# Editing a nanobody against a TonB C-terminal domain-containing protein

The target is a TonB C-terminal domain-containing protein from a Verrucomicrobiota bacterium, and the sequence here may cover just one domain.

Target sequence: MSGNITNRGISSVNALGTPLGRYEKILKDSIGSRWYSYVDQKRDLISIGTLQLRFDVDRSGRVKNLKITENTSNESFANICVQSVLESQLPPIPDDLANTLPTEGLEIEGMNFIIYPN

Starting nanobody (VHH): QVQLVESGGGPVEAGGSLRLSCAASGRTYSITAWAWFRQAPGKEREFLSVLNSFLGSTSIADSVKGRFTMSRDPAKITVYLQMNGLKPEDTAVYYCAAASNVPPPDYDPSEVYDDWGQGTQVTVSS

Predicted starting complex, target first:
């Protein structure tokens, strides 16, 4: 069983030379580290499919307004994906990015968590 | 959009028991927490119980602790409220509610719900 995390909705500015792109990479890597560990631990409980999350990240790096916007897998998979986001320890948003964001912070419109067939 | 339908209400004698059901349909994958509330005539809506899908725990209001138990059928998109030792004071319309945001760790369990059922009447006679 293999899987991947992709980030929809904001990935059109994937340029590593931008403050947004650099922070998105940090965010994805931090969440991914926990997610892959959970997937490995609980692989017998999760099914093939895709789950999509949306959330905000405030300036301090705290996750807010987390919602499941799609799930074609099972509830155990949803628990893994949500816990991976909630337990990630994101750094504060750097000032050069934060100054461009609304008061609510950075919106992650769609982060996909995917489990592929073998 | 989630649709919630309560059932299982009705008349019951004091000391009796009822089990309420709340079945969900629609975008049910979006449900992150389930709750029961009630509203007696002329009173404000009262929080009774919450089941948080991600913490795996329930919280129950002190006014009904020991008498009411909230549970979920893991095979179905349905939650229950088991009500024992019913009193005339429990007479109310009982509502099921659902949240779509994952509740923050310090959330107020009375305040996070986006979708509500129409309610089911419970009437406890003495």
């Amino acid at each position: 069983m293999s899987g991947n995390i992709t980030n929809r909705g904001i990935s059109s500015v994937n340029a590593l030379g931008t403050p947004l792109g650099r922070y998105e990479k940090i965010l994805k890597d931090s969440i991914g580290s926990r997610w892959y560990s959970y997937v490995d631990q609980k692989r017998d409980l999760i099914s093939i499919g895709t789950l999509q999350l949306r959330f905000d990240v405030d300036r301090s790096g705290r996750v807010k307004n987390l919602k499941i916007t799609e799930n074609t897998s099972n509830e155990s998979f949803a628990n893994i994906c949500v816990q991976s986001v909630l337990e990630s320890q994101l750094p504060p948003i750097p000032d050069d990015l934060a100054n461009t964001l609304p008061t609510e912070g950075l919106e992650i419109e769609g982060m996909n968590f995917i489990i592929y067939p073998n | 959009q989630v649709q919630l339908v309560e059932s299982g209400g009705g008349p019951v004698e004091a000391g009796g028991s009822l089990r309420l059901s709340c079945a969900a349909s629609g975008r049910t994958y979006s449900i992150t927490a389930w709750a029961w509330f009630r509203q007696a005539p002329g009173k404000e809506r009262e929080f009774l119980s919450v089941l948080n899908s991600f913490l795996g725990s329930t919280s129950i209001a002190d006014s009904v602790k020991g008498r009411f138990t909230m549970s979920r059928d893991p095979a179905k998109i349905t939650v229950y409220l088991q009500m024992n030792g019913l009193k005339p004071e429990d007479t109310a319309v009982y509502y099921c509610a659902a949240a779509s945001n994952v509740p923050p760790p310090d959330y107020d369990p009375s305040e996070v719900y986006d979708d509500w059922g129409q309610g089911t009447q419970v009437t406890v006679s003495s």

The site of interest on the target runs from loop residues N65 and L66 into a strand, K67 through N71, and takes in the helical residues E75, A78, N79, V82, Q83 and L86. Numbering is sequential along each chain and follows no antibody scheme.

Each variant is made from, and compared with, the best design so far: the current lead. All structures and outcomes here are computed, by predicting each complex and scoring its interface, and none is measured.

## V102→I

The first edit adds a methylene group to V102 in the nanobody's CDR3. The starting design has no reliable placement on the target, so this valine has no known partners. Predicted affinity falls. The isoleucine variant cannot be placed confidently either, leaving no contacts to explain the drop.

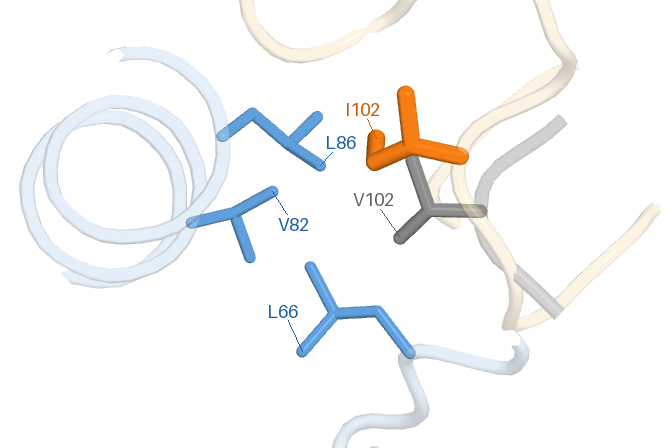
V102→I near target L66, V82 and L86, with the old side chain in gray, the new one in orange and target residues in blue. Each close-up shows one of several predicted models, with close polar atoms joined by dashes; a bond that most other predictions lack is treated as absent in the text.

## F54→Y

In CDR2, the binder's F54, also without dependable contacts, gains a hydroxyl. By the model, this variant is less likely to bind. Its position on the target remains uncertain, and so does the reason.

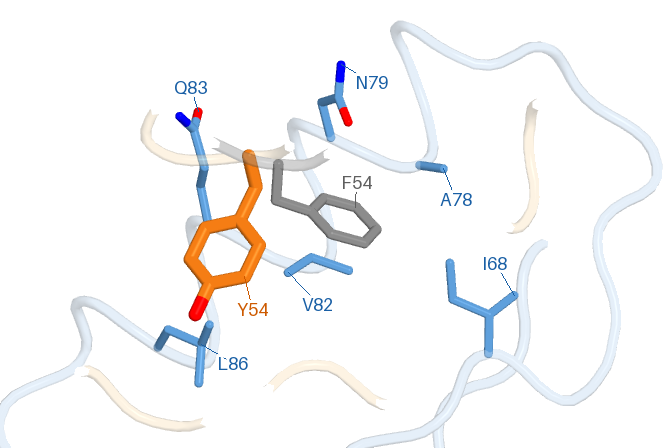
F54→Y with target I68, A78, N79, V82, Q83 and L86.

## Y29→F

The opposite swap removes the hydroxyl from Y29 in CDR1, whose partners are likewise unresolved. The result is inferior by the score. No trustworthy pose emerges, and the starting design remains the current lead.

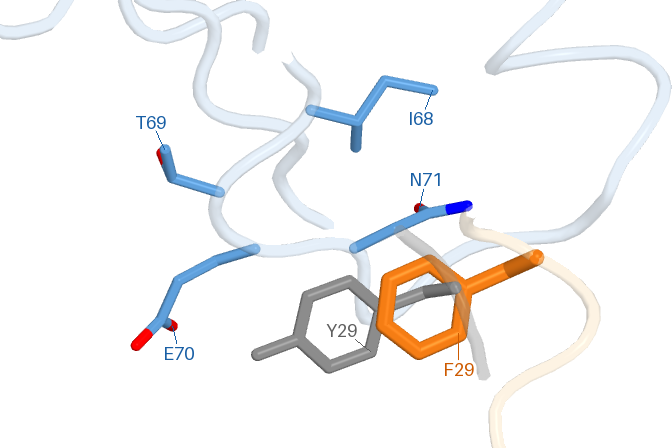
Y29→F beside target I68, T69, E70 and N71.

## S53→R

A long, positively charged arginine replaces the small S53 in CDR2, which has no assignable contacts. Predicted affinity rises sharply, and this variant becomes the current lead.

R53 forms a salt bridge with target E75. Pairing opposite charges plausibly gives the nanobody an anchor that a short, neutral serine cannot supply.

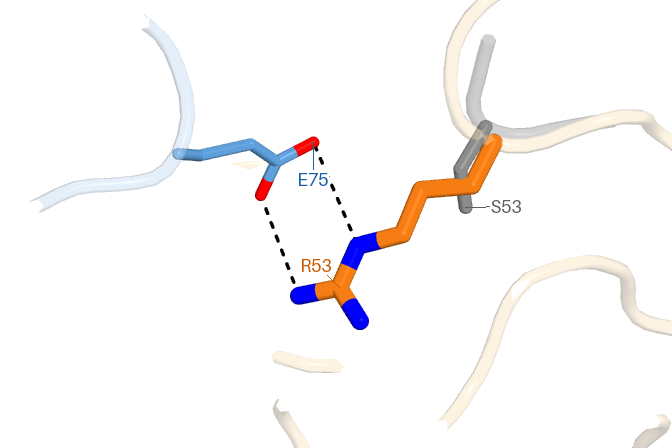
S53→R with target E75.

## R53→Y

The binder's R53, now paired with target E75, is exchanged for tyrosine. The model finds this variant far less likely to bind. The pose becomes uncertain again, which suggests that a large side chain is not enough without the charge. R53 stays.

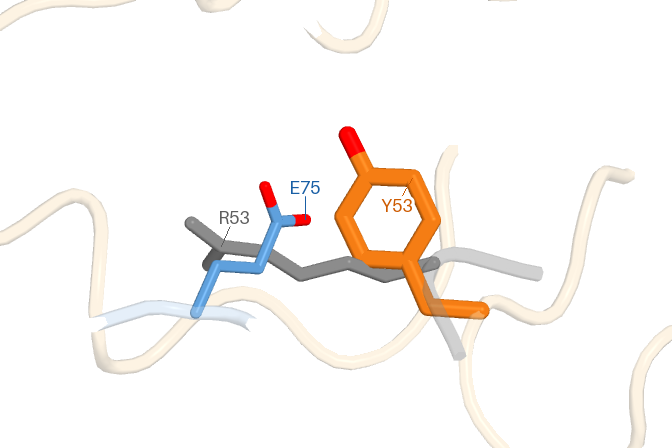
R53→Y with target E75.

## P103→T

Threonine replaces P103, a CDR3 proline that makes no consistent contact with the target. This variant is superior by the score, so the current lead now carries S53→R/P103→T.

T103 has no steady partner either, but hydrogen bonds appear elsewhere, from binder Y29 to target E70 and from binder N101 to target N65. Proline restricts the backbone, and removing it may let CDR3 and the neighboring loops settle better against the target.

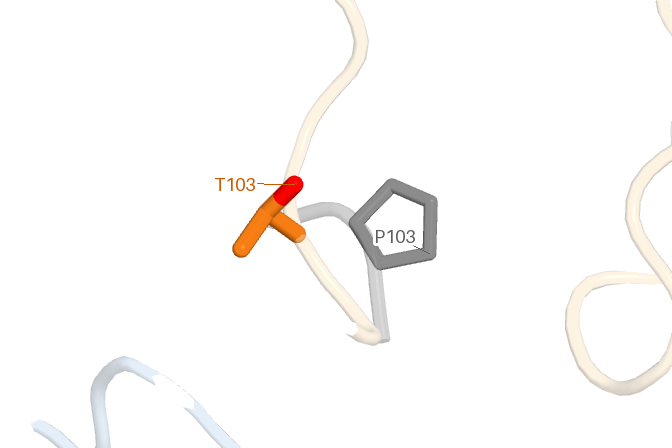
P103→T, with no target residue close enough to be drawn.

## S100→G

S100 in CDR3 only grazes target L66 and K67, and glycine removes its side chain altogether. Predicted affinity falls.

G100 brushes the same residues, while binder R53 stops packing against target E75. Glycine's extra backbone freedom may loosen the loop and shift how the nanobody sits. The current lead keeps its serine.

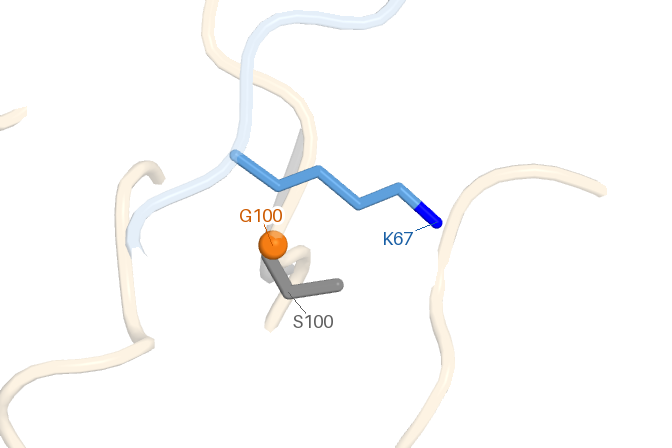
S100→G near target K67.

## Y29→F on the S53→R/P103→T background

In the current lead, Y29 lies against target T69, E70 and N71 and hydrogen-bonds to E70. Phenylalanine is tried again in this setting. Predicted affinity is essentially unchanged, and the edit is not carried forward.

F29 lacks the hydrogen bond but keeps the packing and adds target I68, while binder V102 picks up target L86. Either the hydroxyl contributes little or the added packing makes up for it.

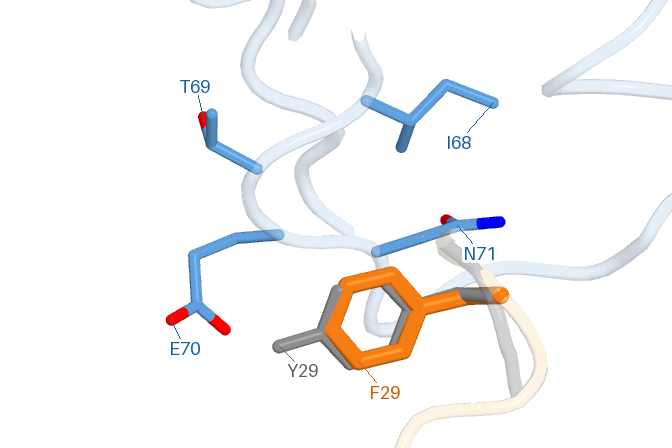
Y29→F alongside target I68, T69, E70 and N71.

## N101→D

N101 in CDR3 hydrogen-bonds to target N65 and rests against N65 and K67. Aspartate has a similar shape with a negative charge. By the model, binding is about as likely as before, and the current lead stands.

D101 retains only the packing with N65, and the hydrogen bond from binder Y29 to target E70 disappears. No salt bridge forms with target K67, so the contacts do not explain why these losses cost so little.

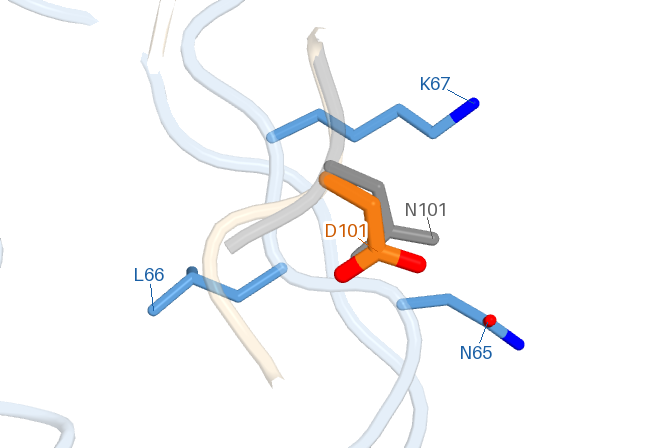
N101→D with target N65, L66 and K67.

## R53→Y on the S53→R/P103→T background

Tyrosine again replaces the binder's R53, which here both packs against target E75 and forms a salt bridge with it. The variant is far inferior by the score.

Y53 still leans on E75, but the salt bridge is gone, along with the hydrogen bond from binder Y29 to target E70. Touching the glutamate appears to be a poor substitute for pairing with its charge.

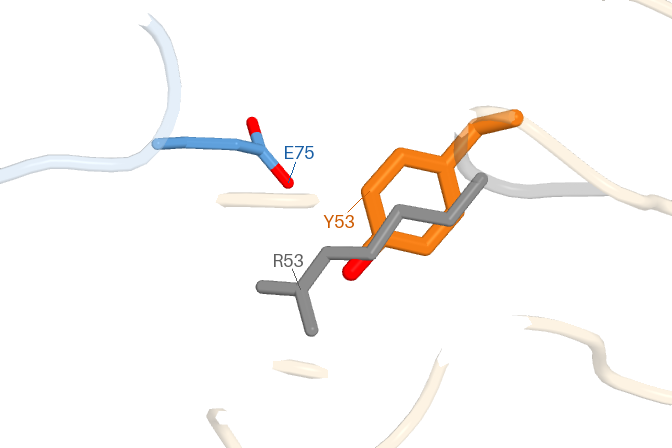
R53→Y next to target E75.

## V102→F

The binder's V102 sits against target L66 and V82, and its backbone hydrogen-bonds to the backbone of L66. With phenylalanine in its place, predicted affinity falls steeply.

F102 keeps the backbone bond and the L66 contact but trades V82 for target L86. Elsewhere, binder Y29 and N101 lose their hydrogen bonds, and R53 loses its packing against target E75. The ring may be too bulky, nudging the whole interface out of place.

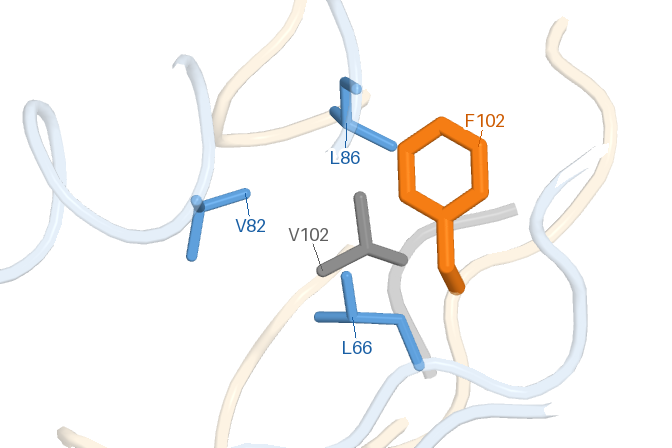
V102→F among target L66, V82 and L86.

## Y29→Q

Glutamine, polar and flexible, takes the place of the binder's Y29, whose ring lies along target T69, E70 and N71. Binding becomes much less likely, by the model.

The variant has no dependable pose. Since phenylalanine is tolerated in the same background, the ring probably matters more than the ability to hydrogen-bond.

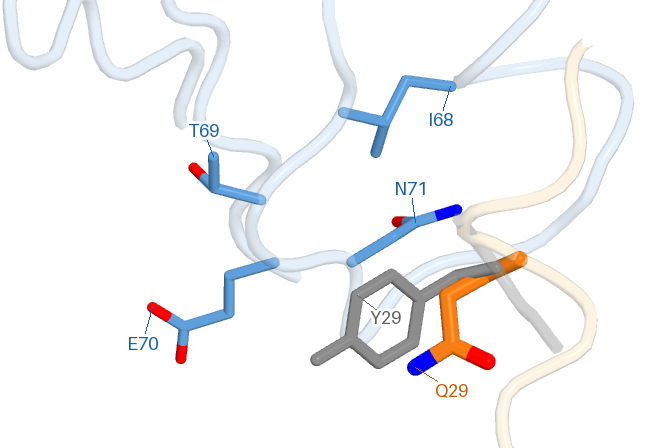
Y29→Q beside target I68, T69, E70 and N71.

## F54→N

In the current lead, F54 nestles among target I68, A78, N79 and V82, with a backbone hydrogen bond to Q83. The edit substitutes a smaller, polar asparagine. By the score, this is a far inferior design.

The nanobody can no longer be placed with confidence. A likely reason is that asparagine cannot cover the largely hydrophobic patch between strand and helix.

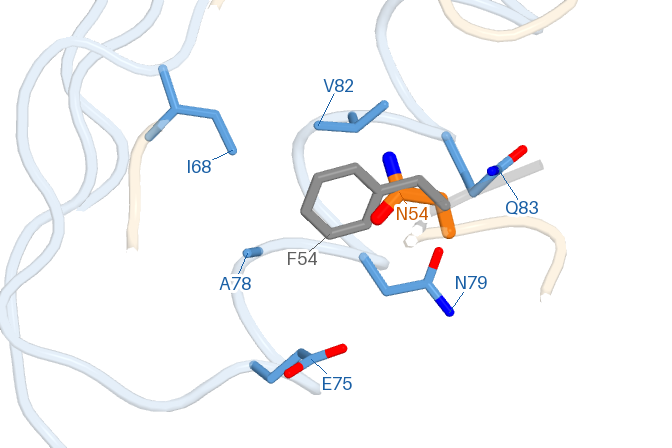
F54→N laid onto the current lead's pose, with target I68, E75, A78, N79, V82 and Q83.

## F54→R

Arginine now replaces the binder's F54, bringing length and charge to the spot beside target I68, A78, N79 and V82. Predicted affinity falls a long way.

No convincing pose remains. Although the acidic target E75 is nearby, burying a charge against mostly nonpolar residues would probably be costly.

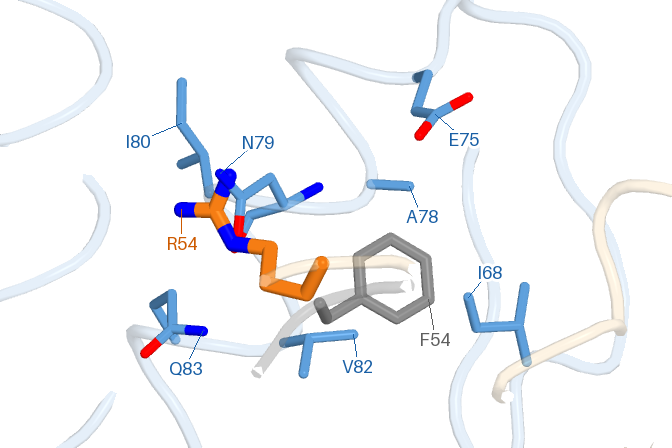
F54→R overlaid on the current lead's pose, with target residues including I68, E75, A78, N79 and V82.

## F54→W

Tryptophan offers a larger aromatic side chain where the binder's F54 spans the target's strand and helix. The model rates this variant much less likely to bind.

W54 keeps all of phenylalanine's partners and also reaches target E75, while binder R53 loses its packing there. The larger ring may crowd the arginine, though the contacts only partly account for so large a drop.

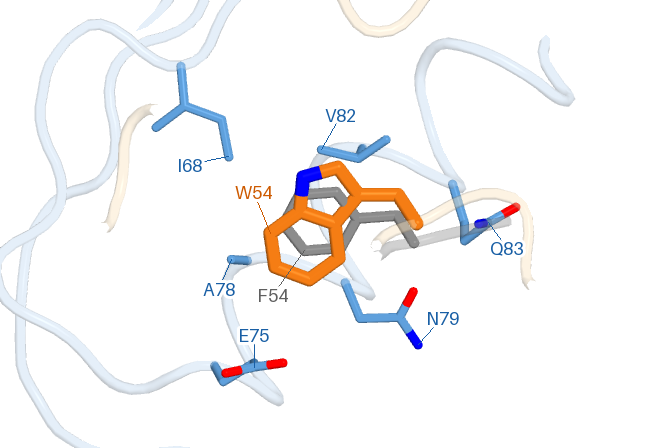
F54→W with target I68, E75, A78, N79, V82 and Q83.

## Y29→N

Back in CDR1, asparagine replaces the tyrosine that covers target T69, E70 and N71. The variant proves greatly inferior by the score. As with glutamine, the pose is unresolved, suggesting that an amide cannot stand in for the ring's broad surface.

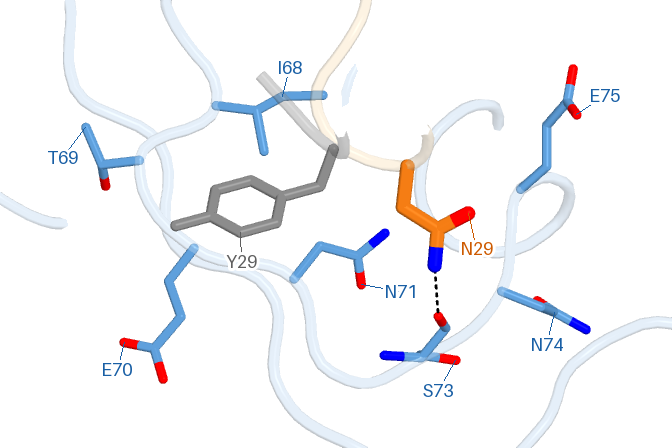
Y29→N with target I68 through N71 and S73 through E75.

## Y29→S

Serine keeps a hydroxyl at binder position 29 but drops the ring that rests on the target strand. Predicted affinity falls heavily. With no reliable pose to inspect, the simplest inference is that serine is too small to reproduce tyrosine's packing.

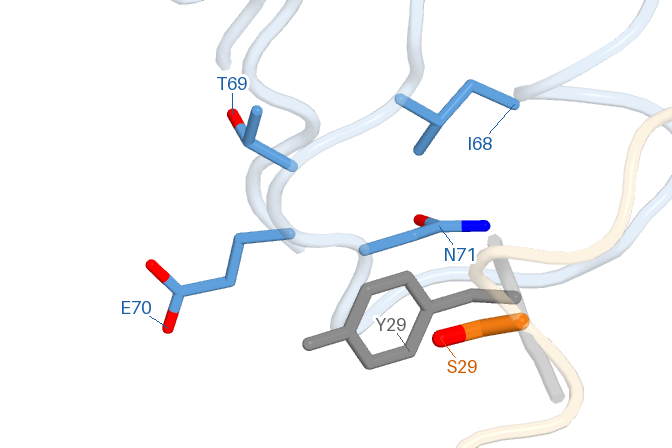
Y29→S near target I68, T69, E70 and N71.

## R53→T

The binder's R53, the salt-bridge partner of target E75, becomes a short, neutral threonine. This design is far less likely to bind, by the model. T53 makes only glancing contact with E75, consistent with a need for positive charge and enough reach to deliver it.

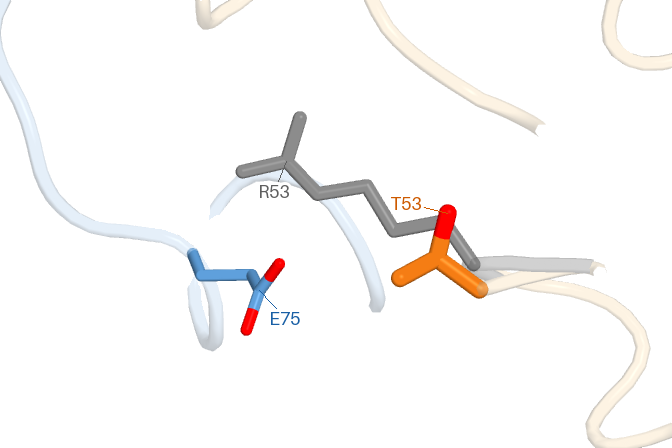
R53→T with target E75.

## The final design: S53→R/P103→T

The best design overall carries S53→R/P103→T. It is far superior to the start by the score, and its interface is predicted with confidence.

Final sequence: QVQLVESGGGPVEAGGSLRLSCAASGRTYSITAWAWFRQAPGKEREFLSVLNRFLGSTSIADSVKGRFTMSRDPAKITVYLQMNGLKPEDTAVYYCAAASNVTPPDYDPSEVYDDWGQGTQVTVSS

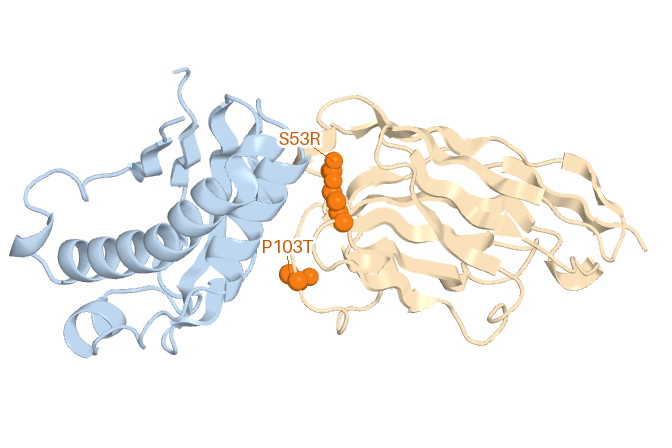
The whole final complex, with the target in pale blue, the binder in pale orange and the S53→R/P103→T side chains as orange spheres.

## What this target wants from a binder

The predictions favor positive charge facing target E75, which forms salt bridges with the binder's R53 and framework R72. Every neutral residue tested at position 53 fares far worse.

They also favor aromatic rings at binder positions 54 and 29. Phenylalanine at 54 suits the patch formed by target I68, A78, N79 and V82 better than any replacement tried. At 29, against the target strand, tyrosine and phenylalanine do about equally well once R53 and T103 are present.

In CDR3, the model prefers a compact valine at 102, which pairs backbone to backbone with target L66 and packs against L66 and V82. Binder position 101, beside target N65, accepts asparagine or aspartate. Threonine is favored over proline at 103, apparently through an indirect effect.

The predictions argue against removing the binder's charge at 53 or its ring at 29, putting polar or charged side chains at 54, adding bulk at 54 or 102, and placing glycine at 100.